# Minibinder variants against a Pseudomonadota acyltransferase

The target was an acyltransferase from Pseudomonadota.

Target sequence: MREYEALLDGMIPQTQGVIRVFDKALSREYNSPHRYEALRQFLLASRSNRLMIVLHETDPIDRQCPRVIDLARHFSSAVKIRQTLRPARHVYDPFVIFDATHYLHRFHYDHLRAAQGMNDVIGAQQLLDRFAEIWEASAAAVFADKTGL

Starting binder sequence: SPKTLVKLKVLIPTDEQLLEVQELLKKLQEKANVQYKMSMDGVIYDYSFPLIESQFEAFENFKRDLAKVVEFKEV

Folding the sequences together gives this model.
């Protein structure tokens, strides 16, 4: 787990356009000061940069990752957080895609086995196609004390 | 373009070693734009590098530096 999060943290600074995240729930590491600042710098680098997050479970974010809520409020046009609807609830393999060329892919969210691709456009495209399907089968997350996420 | 697939099985038991390996891979990518895939299971990391001939020298230098940090074998 720590190793996967270290890989992810190393890949954020190399990203220039879009970060796409699919997971069961958001890792607590997204609330770490290091990842928060890396994501903040990514979002500040260009108004066209995007962070797209889709999760099976969004309810824990308020309690576990308040810094992600902060990012979504301050960068509301660039950061989108969605929850999967029933057609996508069967997907069990988390992945993160960076600029359509790099990725991290866990085989199952209950297991530690993972893969990484760097400069692998073909592998990244396969995950992009899957992300688009999951994203289509999702809706904007709603937080009780915060709107517009 | 013709590619030679090189596979390394690397044992990376500590977080400090993983950071060092990541820095070596970053240098390889910056110097020669090497594509690679990795899969991991515990501390065993399987890397695959589809290399073109212009990348061979940089890759040999990478292997030399990698041997200073971790145990690995070419598969």
């Amino acid at each position: 787990m720590r190793e996967y999060e270290a890989l992810l943290d190393g890949m954020i600074p190399q990203t220039q356009g879009v970060i796409r995240v699919f997971d069961k729930a958001l890792s607590r590491e997204y609330n770490s000061p290091h990842r928060y600042e890396a994501l903040r710098q990514f979002l500040l680098a260009s108004r066209s940069n995007r962070l797209m997050i889709v999760l099976h479970e969004t309810d824990p974010i308020d309690r576990q990752c308040p810094r992600v809520i902060d990012l979504a409020r301050h960068f509301s046009s660039a950061v989108k957080i969605r929850q999967t609807l029933r057609p996508a609830r069967h997907v069990y393999d988390p992945f993160v895609i960076f600029d359509a060329t790099h990725y991290l892919h866990r085989f199952h969210y209950d297991h530690l086995r993972a893969a990484q691709g760097m400069n692998d456009v073909i592998g990244a495209q396969q995950l992009l196609d899957r992300f688009a399907e999951i994203w289509e089968a999702s809706a904007a997350a709603v937080f009780a004390d915060k709107t517009g996420l | 373009s013709p590619k030679t697939l090189v596979k390394l099985k690397v044992l990376i038991p500590t977080d400090e070693q993983l950071l060092e390996v990541q820095e070596l891979l970053k240098k390889l990518q910056e110097k020669a734009n090497v594509q690679y895939k990795m899969s991991m299971d515990g501390v065993i990391y399987d890397y695959s590098f589809p290399l073109i001939e212009s990348q061979f020298e940089a890759f040999e230098n990478f292997k030399r530096d990698l041997a200073k940090v971790v145990e690995f074998k070419e598969v």

Every structure here, and every gain, loss or neutral effect, was computed rather than measured.

Candidate 1. Asp15Glu changed a residue in the binder's first helix that formed a salt bridge with target Arg2 but lay near target Glu3. Predicted result against the starting design: far better, making this the current lead. Glu15 only grazed target Arg2 and Ala6. Binder Leu18 reached target Leu7, while binder Met40 left target Tyr4 and Leu7. The longer side chain probably eased repulsion from Glu3.

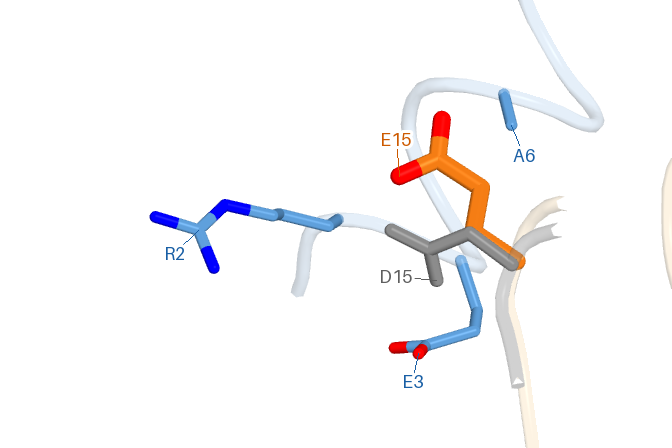
Asp15Glu, with the old side chain gray, the new one orange, and target Arg2, Glu3 and Ala6 blue. Dashes in these pictures mark polar contacts in a single prediction; the text goes by what most predictions agree on, which may be fewer bonds.

Candidate 2. Leu18His/Ser39Glu replaced a helix leucine resting against target Glu3 and Leu7, and a serine in the binder's second strand that brushed target Ala114 and Ala115. The pair helped predicted binding and was carried forward. His18 kept the leucine's contacts and hydrogen-bonded to the Glu3 backbone, while Glu39 formed a salt bridge with target Arg113. Binder Gln22 gained a hydrogen bond to the target Ala6 backbone, and binder Gln35 lost one to target Asp120. This comparison could not separate the two edits.

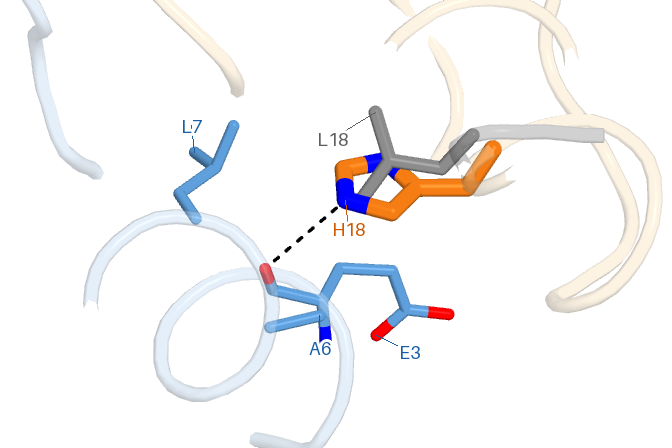
Leu18His beside target Glu3, Ala6 and Leu7.

Candidate 3. Gln35Phe altered a loop residue lying against target Asn119 and Asp120. The expected effect on affinity was strongly detrimental, and the edit was dropped. Phe35 touched the same residues, so contacts did not explain the loss. This polar patch may be a poor setting for an aromatic ring.

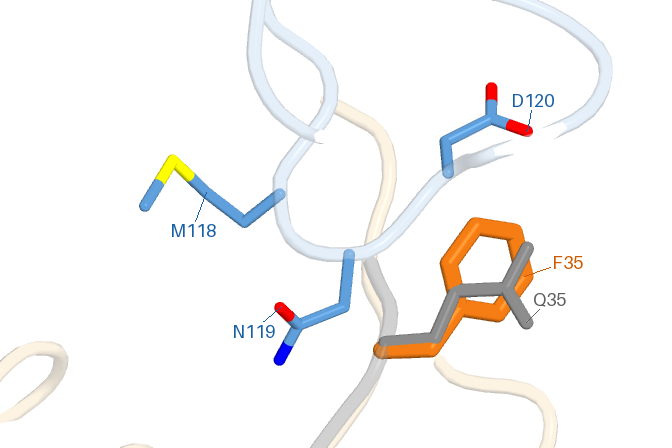
Gln35Phe with target Met118, Asn119 and Asp120.

Candidate 4. Glu39His replaced the strand glutamate paired with target Arg113. With this edit applied, modelled binding stayed about the same, and the current lead stood. His39 settled against target Phe107 and Ala115 instead, suggesting that the salt bridge was dispensable.

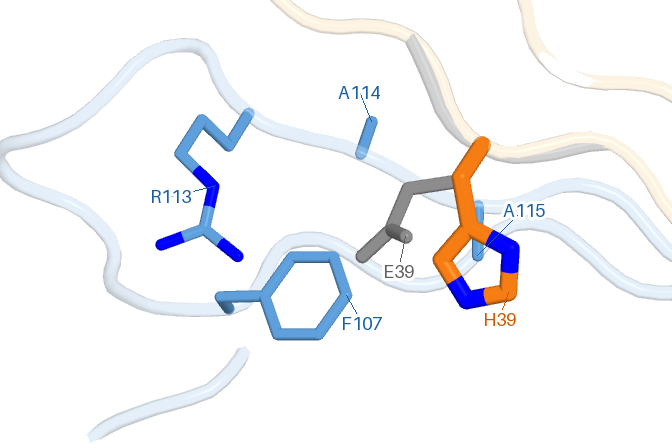
Glu39His near target Phe107, Arg113 and Ala115.

Candidate 5. Lys37Glu reversed the charge of a strand residue touching target Asp120. Computed result against the current lead: worse, and not kept. Glu37 stayed against Asp120, so repulsion between the carboxylates was the likely cause. Binder Glu15 also lost its packing against target Arg2.

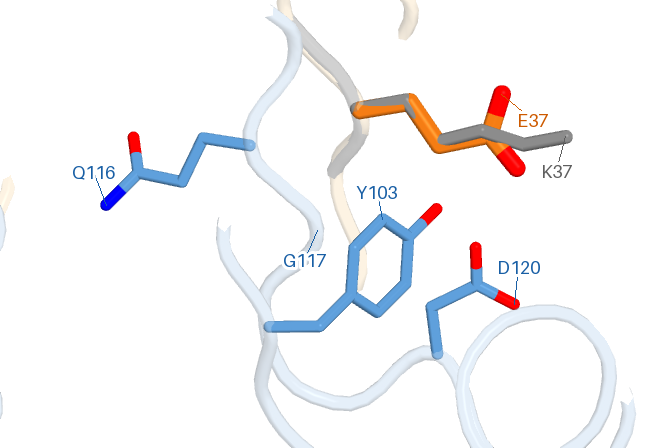
Lys37Glu with target Tyr103, Gln116 and Asp120.

Candidate 6. Gln29Met changed a helix residue that skimmed target Met118 and Asn119. On evaluation, it neither helped nor hurt predicted binding and was set aside. Met29 packed against Met118, but binder Gln22 lost its hydrogen bond to target Ala6, possibly offsetting that gain.

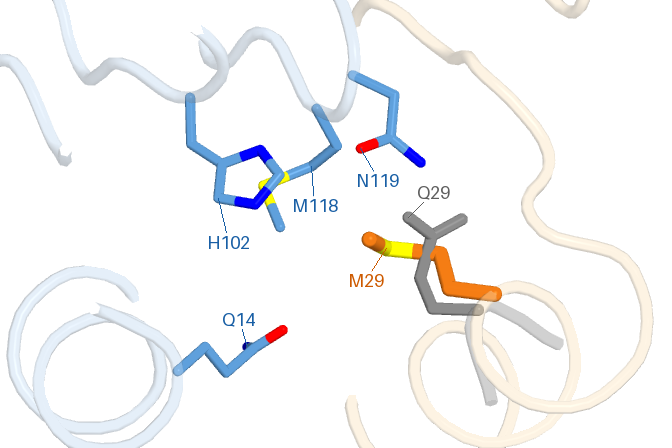
Gln29Met near target Gln14, His102, Met118 and Asn119.

Candidate 7. Met40Ser shortened a strand residue that lay against target Glu3 and Ala114 and paired with the Ala114 backbone. The predicted effect on affinity was detrimental, so methionine stayed. Ser40 kept the pairing and added a hydrogen bond to that backbone, which apparently could not replace the lost packing. The bond from binder Gln22 to target Ala6 also disappeared.

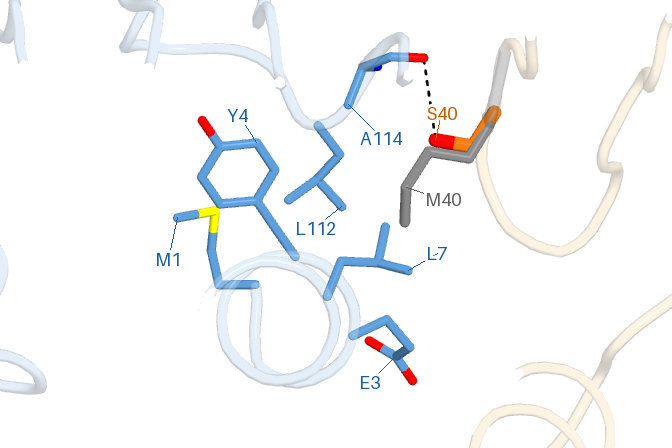
Met40Ser among target Glu3, Tyr4, Leu7 and Ala114.

Candidate 8. Met38Ile replaced a strand residue that met target Gln116 through both packing and a backbone hydrogen bond. When the edit was applied, modelled binding weakened sharply, and it was discarded. Ile38 retained only the backbone bond. Other contacts shifted both ways, with binder Met40 gaining packing and binder Lys37 losing it. Branched isoleucine probably lacked the reach and flexibility of methionine.

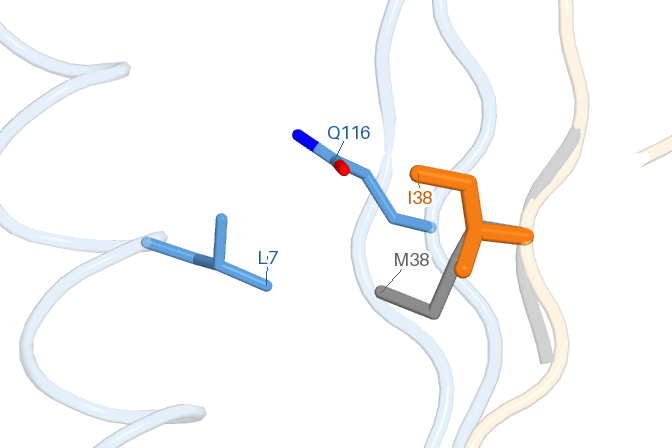
Met38Ile beside target Leu7 and Gln116.

Candidate 9. Glu15Phe replaced the helix glutamate, which in the current lead leaned on target Arg2 and formed a salt bridge with it. Predicted result against the current lead: better, and carried forward. Phe15 spread across target Arg2, Glu3 and Ala6. Binder Met40 regained target Tyr4 and Leu7, and binder Asn33 added a backbone hydrogen bond to target Asn119. A broad, uncharged ring likely suited this mixed-charge surface better than an acid did.

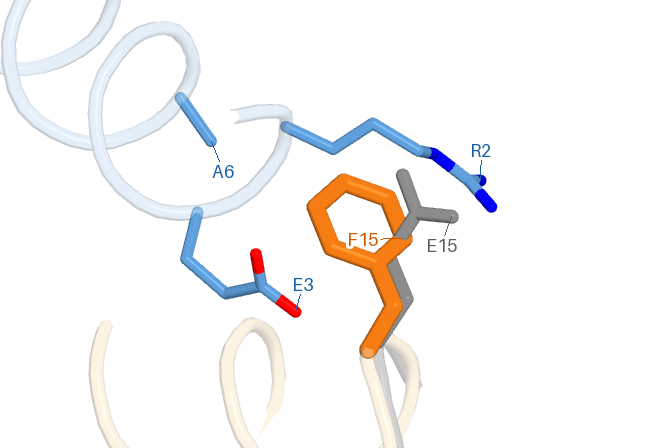
Glu15Phe with target Arg2, Glu3 and Ala6.

Candidate 10. Phe15Leu/Gln35Lys changed the ring covering target Arg2, Glu3 and Ala6, and the loop glutamine against target Asn119 and Asp120. The pair hurt computed binding and was dropped. Leu15 lost Ala6, and Lys35 lost Asp120. Binder Asn33 and Val34 gave up backbone bonds to target Asn119, and binder Met40 left target Tyr4. Reduced contact plausibly explained the decline, though neither edit was isolated.

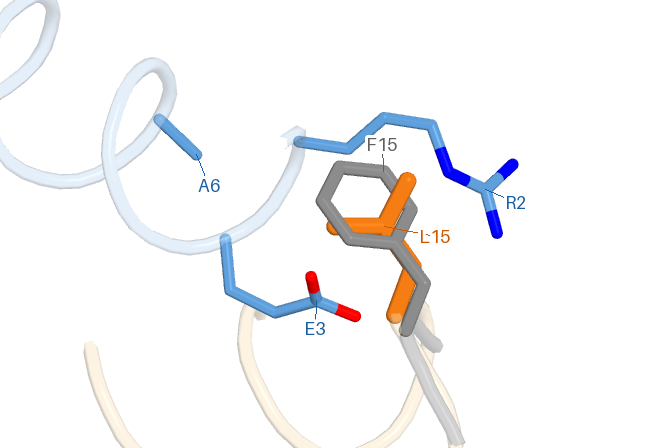
Phe15Leu beside target Arg2, Glu3 and Ala6.

Candidate 11. Asn33Val replaced a loop residue hydrogen-bonded to target Asn119 through both backbone and side chain. Essentially no effect on affinity was predicted, and the current lead stood. Val33 only brushed Asn119, and binder Met40 slipped off target Tyr4 and Leu7, suggesting that these particular contacts added little.

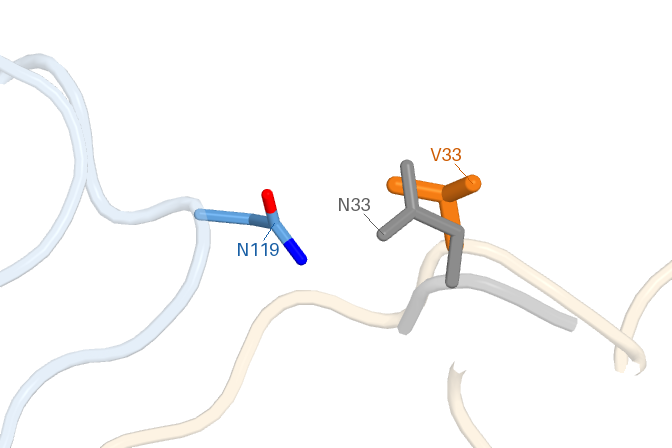
Asn33Val next to target Asn119.

Candidate 12. Asn33Gly/Val43Thr changed the same partner of target Asn119, plus a loop valine with no consistent target contact. With both applied, modelled binding held roughly level, and neither was adopted. Gly33 kept the backbone bond, and Thr43 made no lasting contact. The asparagine side chain again seemed unnecessary.

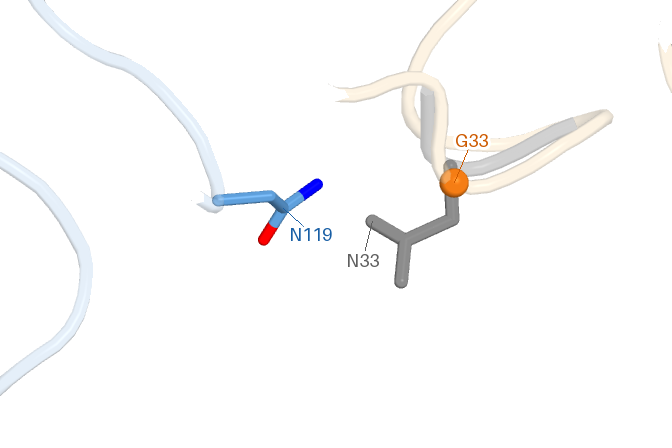
Asn33Gly beside target Asn119.

Candidate 13. Asn33Thr put a hydroxyl side chain in place of the amide bonded to target Asn119. Computed result against the current lead: equivalent, and not kept. Thr33 lost both hydrogen bonds, which may have been worth little more than bonds to water.

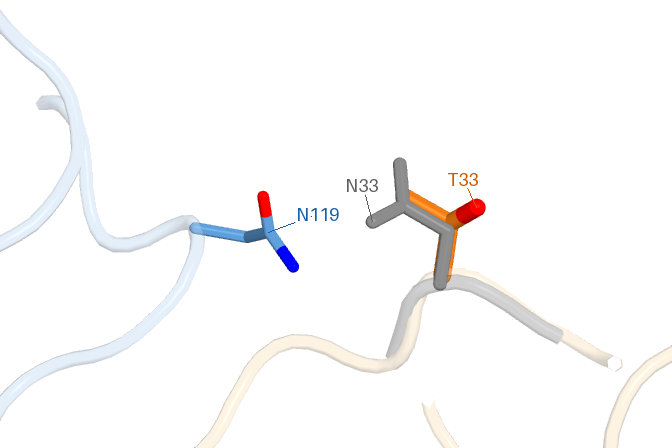
Asn33Thr with target Asn119.

Candidate 14. Glu39Ala removed the strand carboxylate paired with target Arg113. It neither helped nor hurt predicted binding, and glutamate stayed. Ala39 only grazed target Ala114 and Ala115, and binder Gln35 drew away from target Asp120. The result hinted that His18 had mattered more than the salt bridge in candidate 2.

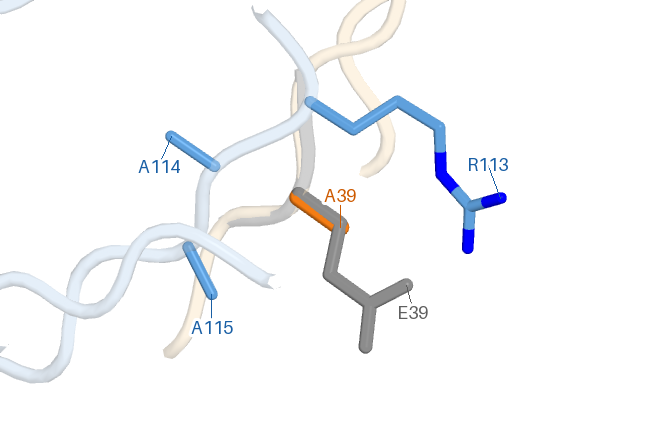
Glu39Ala near target Arg113, Ala114 and Ala115.

Candidate 15. Lys37Ile replaced a strand lysine that now only skimmed target Tyr103, Gln116, Gly117 and Asp120. The expected effect on affinity was negligible, so lysine stayed. Ile37 rested against Asp120, and binder Tyr36 gained packing and a hydrogen bond with target Gln116. Avoiding a negative charge here appeared to matter more than supplying a positive one.

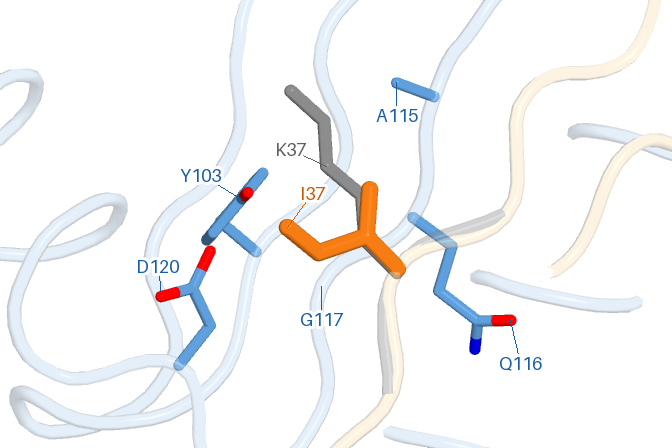
Lys37Ile among target Tyr103, Gln116, Gly117 and Asp120.

Candidate 16. Phe15His/Met38Trp changed the helix ring on target Arg2, Glu3 and Ala6, and the strand methionine on target Gln116. When both were applied, modelled binding weakened, and they were dropped. His15 hydrogen-bonded to Arg2 and Glu3 but lost Ala6. Trp38 added a hydrogen bond to Gln116 and reached target Leu7, Ala114 and Ala115. However, binder His18, Gln22 and Asn33 each lost hydrogen bonding to the target. The bulky indole may have displaced the helix, though either edit could have been responsible.

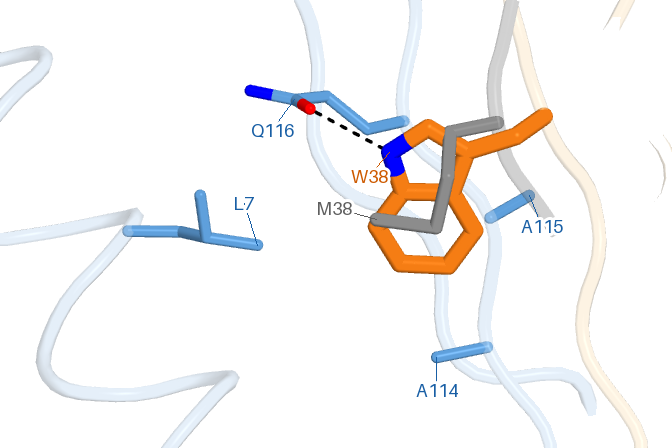
Met38Trp with target Leu7, Ala114, Ala115 and Gln116.

Candidate 17. Glu39Asp shortened the strand acid that bridged to target Arg113. Predicted result against the current lead: equivalent, and not adopted. Asp39 preserved the salt bridge, at a position that seemed tolerant with or without one.

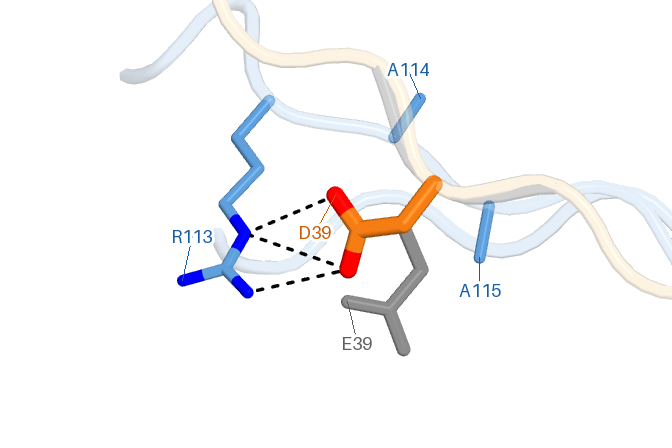
Glu39Asp beside target Arg113, Ala114 and Ala115.

Candidate 18. His18Tyr enlarged a helix residue that touched target Glu3 and Leu7 and hydrogen-bonded to the Glu3 backbone. Computed binding was neither helped nor hurt, so histidine stayed. Tyr18 kept the Glu3 contacts but lost Leu7, as did binder Gln22 and Met40, and Gln22 also lost its bond to target Ala6. The retained hydrogen bond may have been the feature that counted.

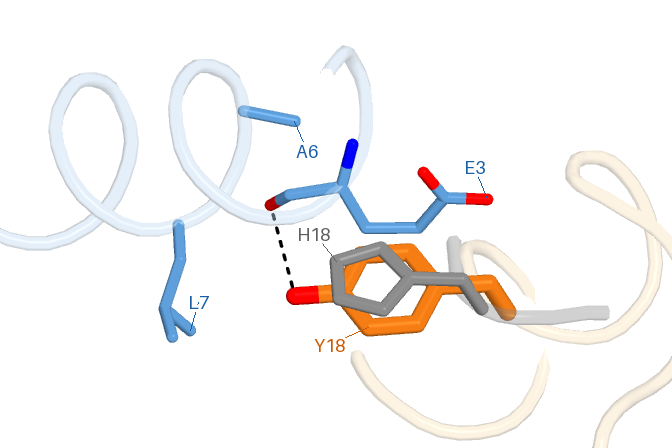
His18Tyr with target Glu3, Ala6 and Leu7.

The best design overall was candidate 9, which differed from the start by Asp15Phe/Leu18His/Ser39Glu. It was predicted to bind far better than the start, and its interface was modelled with confidence.

Final binder sequence: SPKTLVKLKVLIPTFEQHLEVQELLKKLQEKANVQYKMEMDGVIYDYSFPLIESQFEAFENFKRDLAKVVEFKEV

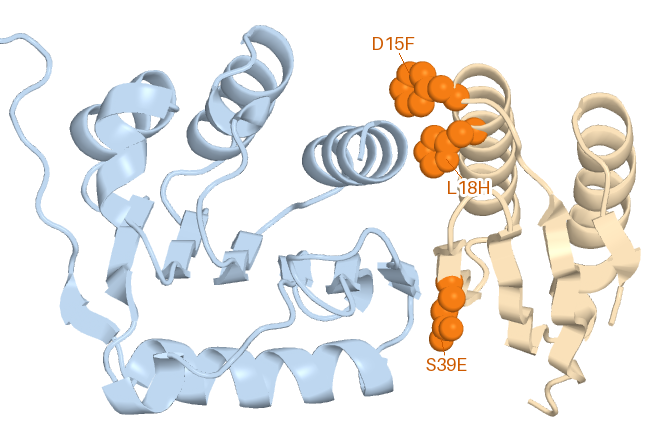
The final complex, with the target pale blue, the binder pale orange, and side chains that differ from the start as orange spheres.

The predictions favored a binder strand whose residues 36, 38 and 40 paired with the backbones of target Met118, Gln116 and Ala114, with long, flexible methionines at 38 and 40. On the binder helix, they favored phenylalanine at 15 across target Arg2, Glu3 and Ala6, and a hydrogen-bonding ring, histidine or tyrosine, at 18. Binder positions 33 and 39 tolerated varied side chains, and 29 accepted methionine. The predictions argued against an acid at binder position 15 or 37, near target Glu3 and Asp120 respectively, and against phenylalanine at binder position 35, isoleucine at 38 and serine at 40.